User: A phenylalanine on a target loop sits among the tryptophans and leucines of an antibody Fv. The target is the [ribosomal protein bS18]-alanine N-acetyltransferase of Halomonas. How do the two meet?

Target sequence: MIEPVLRVLERVDLQRLEALERQQAKPWSRDQLAAALEDEAACVLGAAIEGELIGHAVVARLPFEAELQAMLVTPGMRRHGLGGRLLQEVIEQGRRWGSERLLLEVRAGNAVAIGLYRKAGFGEDGRRRGYYPPHPGATDATREDAILMSRPL

Starting Fv: VH: QVQLVQSGAEVKKPGASVKVSCKASGYTFTSYGINWMRQAPGQGLEWMGWINPKSGGTTYADKFQGRVTFTLDTSISTAYMELSRLRSDDTAVYYCARGDYVYGSYYFAYWGQGTLVTVSS VL: DVVMTQSPLSLPVTLGQPASISCRSSQSFVYGYLPDPLHWYLQKPGQSPQLLIYLVSNRFSGVPDRFSGSGSGTDFTLKISRVEAEDVGVYYCMQLSKSRLTFGQGTKLEIK

Computed backbone of the complex, before any changes:
Amino acid sequence: MIEPVLRVLERVDLQRLEALERQQAKPWSRDQLAAALEDEAACVLGAAIEGELIGHAVVARLPFEAELQAMLVTPGMRRHGLGGRLLQEVIEQGRRWGSERLLLEVRAGNAVAIGLYRKAGFGEDGRRRGYYPPHPGATDATREDAILMSRPL
Amino acid sequence: QVQLVQSGAEVKKPGASVKVSCKASGYTFTSYGINWMRQAPGQGLEWMGWINPKSGGTTYADKFQGRVTFTLDTSISTAYMELSRLRSDDTAVYYCARGDYVYGSYYFAYWGQGTLVTVSS
Amino acid sequence: DVVMTQSPLSLPVTLGQPASISCRSSQSFVYGYLPDPLHWYLQKPGQSPQLLIYLVSNRFSGVPDRFSGSGSGTDFTLKISRVEAEDVGVYYCMQLSKSRLTFGQGTKLEIK
């Protein structure tokens, strides 16, 4: 059993990160990924097996908090607890910055992600009504709420 | 009862440094951030930054980056603000305040009494 | 940067009369179900600031019910239904969202 290696990604990882991000329904652009890799107030974490990225997270330093801005694990690795392990490294990065809390926003219908976050000690702070655009192909064009969650660090 | 008690007034010459203390009581010191503000005579409030007493992590407002240092002594529940290379326009009352988290924001319900720092030649 | 603009900057008021202080933000705090992150402080002469209202409209413990807050989006108001002598001082609005902390420039309330 090969264990994933978690590491901080750098500008040289952009192409691999781009390839991984294409698995999202609404991927970050190359420019957004490059900006995150170059931003001194951000940290892009990657998980790799034999040099191949299978997950990533983007966490940003704010004046009081850290914010988890993106997190992805390939479908084939979701059942091995990689999401939880990556999230723990995000938490540790927030602690290294001395942030008071770690914040995130998540689609209200994403029960899997919400469950992961609750297990990691996140609680619900509130909702942004209609924050997310409808999923592609939605018949009623109804926008989806974001759930705002946080935990102390 | 939550209380923040600051050190006494200081008179300093330009180029010197000042260190203001803020002793907390009535709550778990490591559970809340300590924020520092100042107020020049006749002027409004200005945020200087904050420190997390649990981790020691700090954020400084851009204006003060490089001149201000926040430190702690958790054994006596005390936060410190040191401002170096003082100028006459650093004359102000300096405040510490506890930051309380509420629904994606923070408010400052508990303030120290303020410390007047006068910088004059 | 979010700029908080208060008006008026000077507010002379007759004892027993109502007073109203406006605070306007340069950006909307688009938080659907969350209260807007807008707080009010009073600094009485010679004292530290003290919290009056948090999250737009919630009175902090011990604050008299003659103080009320309202507003949403970019426009917020603090009202005093009947001004008393002890209400003299400078009123500040403050916002603190996840990336920004800004005080308004203050409104000095005086008894005329």

Expert: The structures here are predicted, and every binding verdict is computed from them rather than measured. HC and LC mark the antibody's heavy and light chains, each numbered sequentially.

That phenylalanine is target Phe64, surrounded by HC Trp47, Trp50 and Tyr106 and LC Leu96 and Leu101. Elsewhere, CDR-H2 hydrogen-bonds to the target's backbone, while CDR-H3 and CDR-L1 reach the target strand running from Asp125 to Arg128. Each round is compared with the parent sequence, the best design so far.

User: Does LC Tyr33Phe + Leu34Val + Lys98Gln strengthen the antibody's hold on the target?

Expert: No, predicted binding gets weaker. In the parent sequence, LC Leu34 rests on target Gly126 and Leu148, LC Lys98 lies against target Leu62 and forms a salt bridge with Glu67, and LC Tyr33 has no steady partner. The variant cannot be placed reliably, and no single mutation can be blamed.

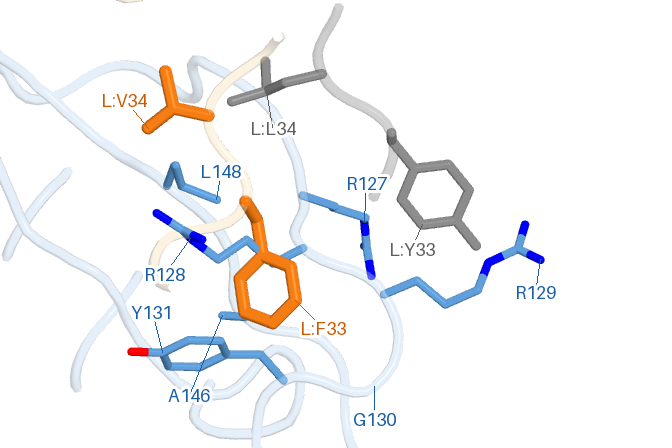
LC Tyr33Phe and Leu34Val overlaid on the parent pose near target Arg127, Arg128 and Leu148, with old side chains gray, new ones orange and target residues blue. Only one of the repeated predictions is pictured each time, with dashes for its possible hydrogen bonds; the description keeps to bonds found in a majority of the models.

User: Would LC Lys98Pro bind more weakly than the parent sequence, or more strongly?

Expert: More weakly, the prediction says. Proline has no charge to pair with target Glu67 and may distort CDR-L3, though without a dependable pose this is inference.

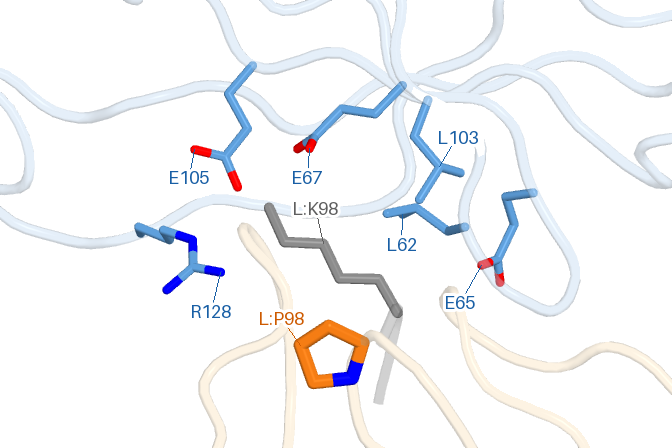
LC Lys98Pro overlaid on the parent pose near target Leu62 and Glu67.

User: Is LC Lys98Tyr an improvement or a regression?

Expert: A predicted regression, with the new contacts unresolved. Tyrosine could in principle cover target Leu62, but it cannot replace the salt bridge to Glu67, which suggests that lysine's charge matters.

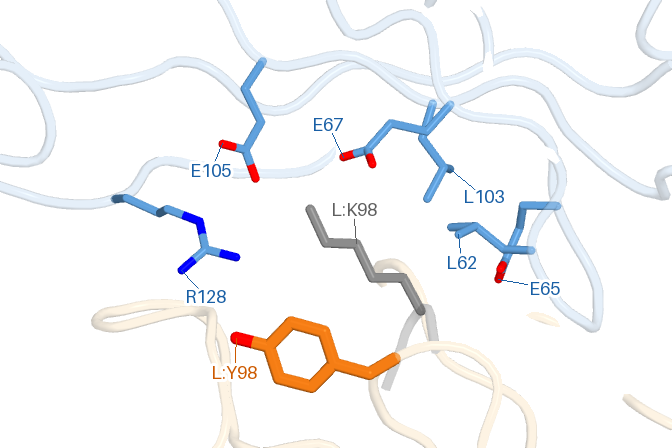
LC Lys98Tyr overlaid on the parent pose near target Leu62, Glu65 and Glu67.

User: Does binding survive LC Val30Ser + Leu34Val + Lys98Pro intact?

Expert: No, it is predicted to weaken, and no clear pose emerges. LC Val30 bonds to target Arg128 through its backbone, which serine could also do, while valine shortens the LC side chain reaching target Leu148. The proline is unfavorable by itself, so the effects of the other two remain unknown.

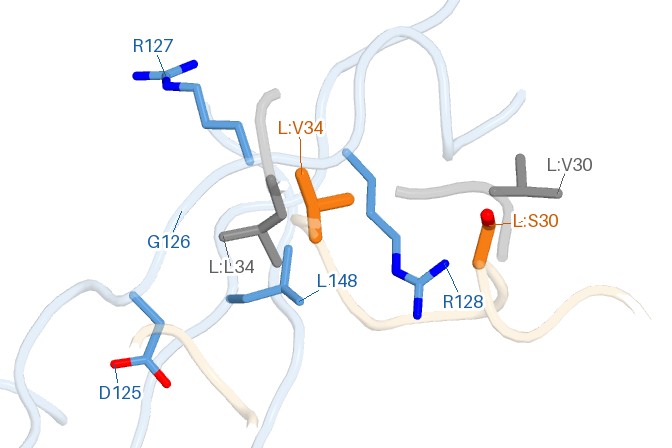
LC Leu34Val and Val30Ser overlaid on the parent pose near target Gly126, Arg128 and Leu148.

User: Does HC Tyr101Lys tighten the hold?

Expert: No, computed binding weakens, so the starting Fv remains the parent sequence. This CDR-H3 tyrosine lies against target Arg101 and Asp125 and hydrogen-bonds to the aspartate. Lysine's placement is uncertain, but it lacks the flat ring and may be repelled by the arginine.

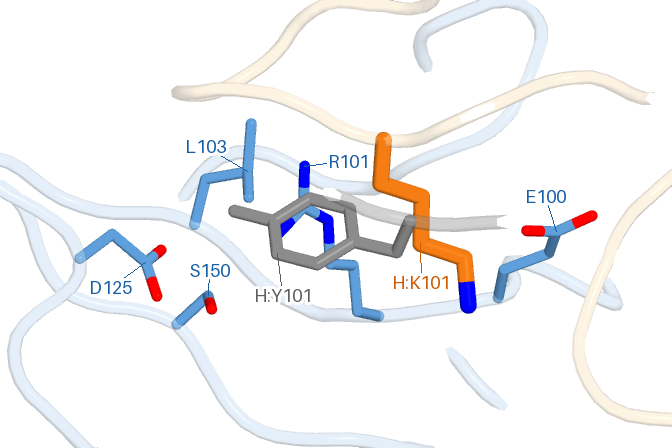
HC Tyr101Lys beside target Arg101 and Asp125.

User: Would HC Ser55Gly make binding weaker or stronger?

Expert: Stronger, by prediction, and this becomes the parent sequence. The CDR-H2 serine only grazes target Gly98, and glycine makes no lasting contact, so the contacts do not explain the gain.

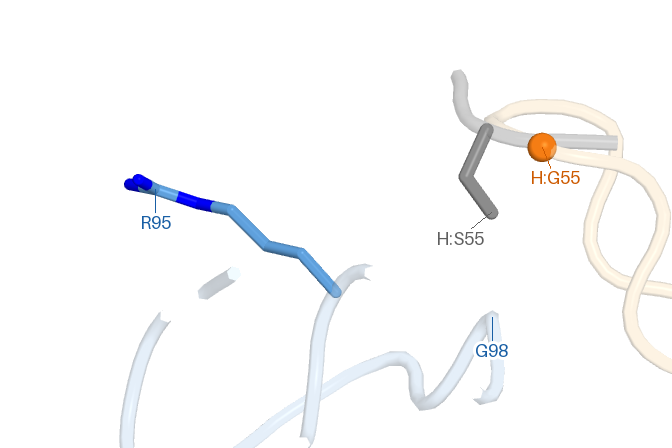
HC Ser55Gly near target Arg95 and Gly98.

User: Is HC Gly55Ser + LC Val30Ser + LC Tyr33Asn a step forward or back?

Expert: A step back in predicted binding. In the current parent sequence, LC Tyr33 lies against target Arg127 and Arg129 and hydrogen-bonds to both; asparagine keeps only the backbone-to-backbone bond with Arg127. LC Val30 rests on target Arg128, which serine merely brushes. HC Ser55 gains a bond to the target's Gly98 backbone, and HC Tyr106 to target Glu100, but the lost CDR-L1 packing plausibly outweighs these.

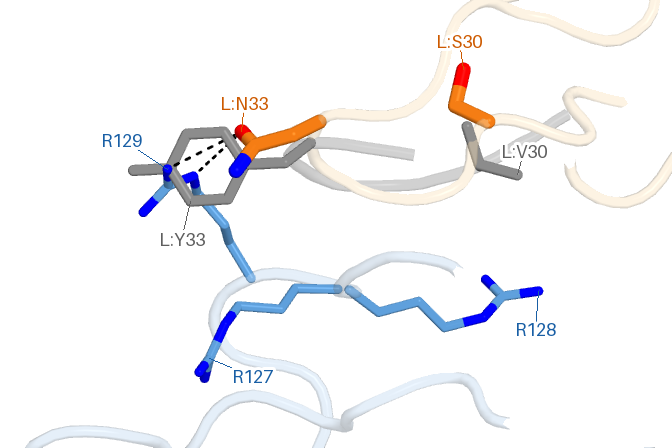
LC Tyr33Asn and Val30Ser beside target Arg127, Arg128 and Arg129.

User: Does binding come through LC Leu96Phe intact?

Expert: No, it is predicted to weaken sharply. This CDR-L3 leucine sits against target Phe64. The variant has no trustworthy pose, but a larger, rigid ring may crowd the space that the target's ring occupies.

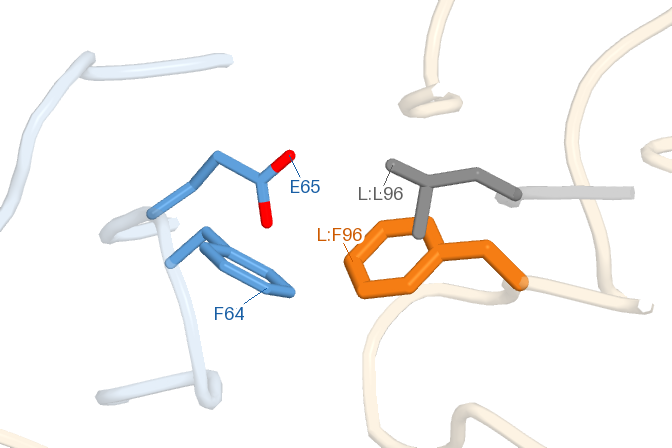
LC Leu96Phe beside target Phe64 and Glu65.

User: Does HC Gly99Met strengthen the grip?

Expert: Yes, modelled binding strengthens, and the mutation joins the parent sequence. Glycine at this CDR-H3 position has no steady contact, whereas methionine reaches target Phe64 and Glu100, probably filling empty space. HC Trp50 also gains a hydrogen bond to the target's Pro63 backbone, HC Tyr106 bonds to target Glu100, and LC Leu101 regains contact with target Phe64. A salt bridge from LC Lys98 to target Glu105 is lost.

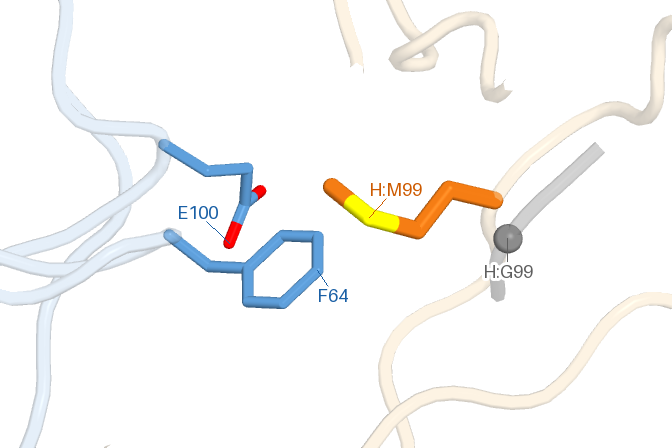
HC Gly99Met beside target Phe64 and Glu100.

User: Would LC Tyr33Phe alone bind more weakly or more strongly?

Expert: More weakly, according to the prediction. Both rings lie against target Arg127, so the contacts leave this unexplained, although the comparison points to a role for the hydroxyl.

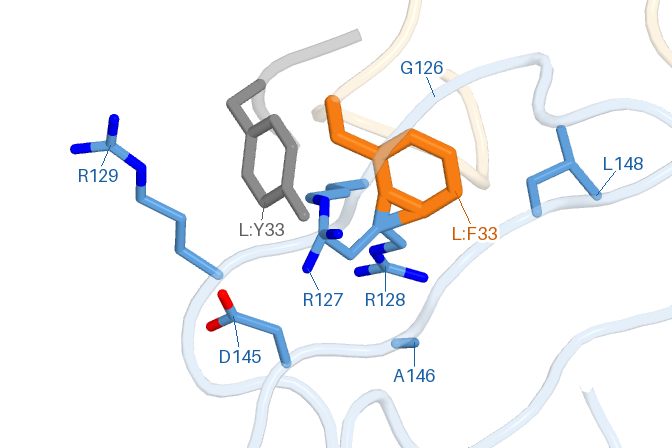
LC Tyr33Phe beside target Arg127, Arg128 and Arg129.

User: Is HC Trp50Tyr + LC Tyr31Phe + LC Leu101His an improvement or a regression?

Expert: A large predicted regression, with no reliable pose. In the parent sequence, HC Trp50 covers target Phe64 and Glu100 and bonds to the Pro63 backbone. LC Tyr31 meets target Arg128 and Leu148, and LC Leu101 touches target Phe64. A smaller ring and a polar histidine may spoil the hydrophobic pocket, but the mutations' effects cannot be separated.

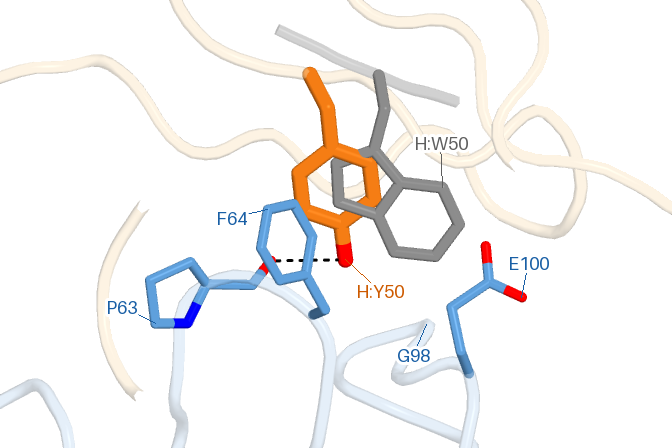
HC Trp50Tyr beside target Pro63, Phe64 and Glu100.

User: Does binding survive HC Gly55Ser + Met99Leu + Tyr103Ser intact?

Expert: Yes, and it is predicted to improve, making this the parent sequence. HC Leu99 keeps methionine's contact with target Phe64 but not Glu100. HC Ser55 grazes target Gly98, and HC Ser103 gives up tyrosine's faint touch on target Asp125. Meanwhile, HC Thr59 trades its contacts with target Pro63 for a hydrogen bond to Arg61, and HC Tyr106 settles against target Arg101. Leucine may fit the pocket more neatly, but the credit belongs to the combination.

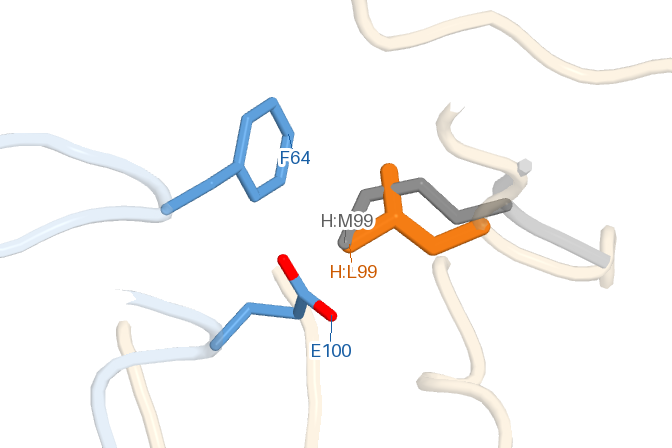
HC Met99Leu beside target Phe64 and Glu100.

User: Does HC Gly57Ala + HC Tyr101Pro + LC Tyr33Glu strengthen the hold?

Expert: No, predicted binding gets much weaker. HC Pro101 loses tyrosine's contacts with target Arg101 and Asp125. LC Tyr33 lies along target Arg127, Arg128 and Arg129 and bonds to the Arg127 backbone, whereas glutamate only skims that stretch despite its complementary charge. HC Ala57, like glycine, makes only glancing contact.

HC Asn52 gains packing against target Gly98, HC Tyr106 shifts its hydrogen bond from target Glu100 to Glu65, and HC Lys54 releases target Leu153. Losing both tyrosine rings is a likely cause, though neither is isolated here.

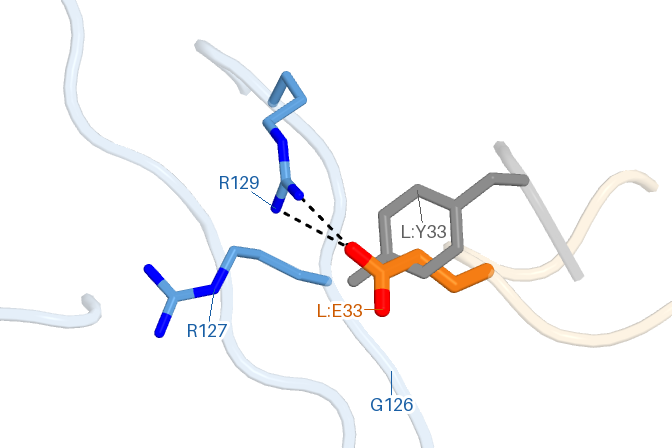
LC Tyr33Glu near target Gly126, Arg127 and Arg129, with the parent antibody overlaid on the variant's pose.

User: Would HC Asn52Arg bind more weakly or more strongly?

Expert: Far more weakly, the prediction says. This compact CDR-H2 asparagine hydrogen-bonds to the backbone of target Gly98. Arginine may be too long for so close an approach, but there is no dependable pose to confirm that.

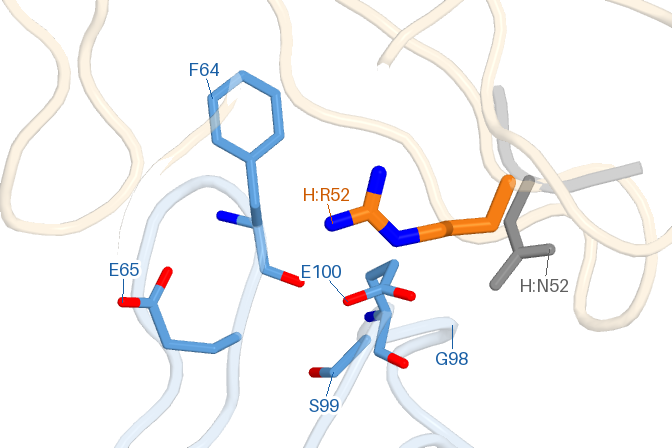
HC Asn52Arg overlaid on the parent pose near target Gly98, Ser99 and Glu100.

User: Which design comes out best overall?

Expert: The one from the HC Gly55Ser + Met99Leu + Tyr103Ser round, predicted to bind far better than the starting Fv. With HC position 55 back to serine, its net mutations are HC Gly99Leu + Tyr103Ser.

Its sequence: VH: QVQLVQSGAEVKKPGASVKVSCKASGYTFTSYGINWMRQAPGQGLEWMGWINPKSGGTTYADKFQGRVTFTLDTSISTAYMELSRLRSDDTAVYYCARLDYVSGSYYFAYWGQGTLVTVSS VL: DVVMTQSPLSLPVTLGQPASISCRSSQSFVYGYLPDPLHWYLQKPGQSPQLLIYLVSNRFSGVPDRFSGSGSGTDFTLKISRVEAEDVGVYYCMQLSKSRLTFGQGTKLEIK

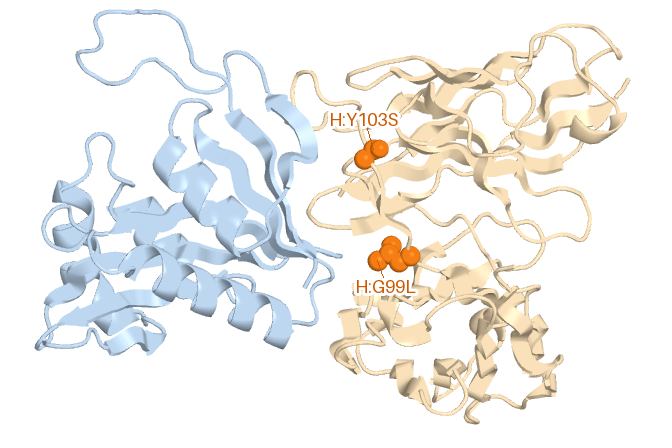
The whole final complex, with the target pale blue, the antibody pale orange and the side chains that differ from the start as orange spheres.

User: What does this target want from a binder?

Expert: The predictions favor a snug hydrophobic pocket for target Phe64, built from aromatic HC Trp47, Trp50 and Tyr106 and aliphatic LC Leu96 and Leu101, with HC Asn35 alongside and leucine or methionine at HC 99. Around it, they favor tyrosines against arginines: HC Tyr101 at target Arg101 and Asp125, and LC Tyr33 along target Arg127 to Arg129. They also favor compact, polar HC Asn52 at the target's Gly98 backbone and positively charged LC Lys98 beside target Glu67.

They argue against leaving HC 99 without a side chain, adding bulk at LC 96 or HC 52, removing the charge at LC 98, and swapping those tyrosines for charged residues, even when an opposite charge lies nearby.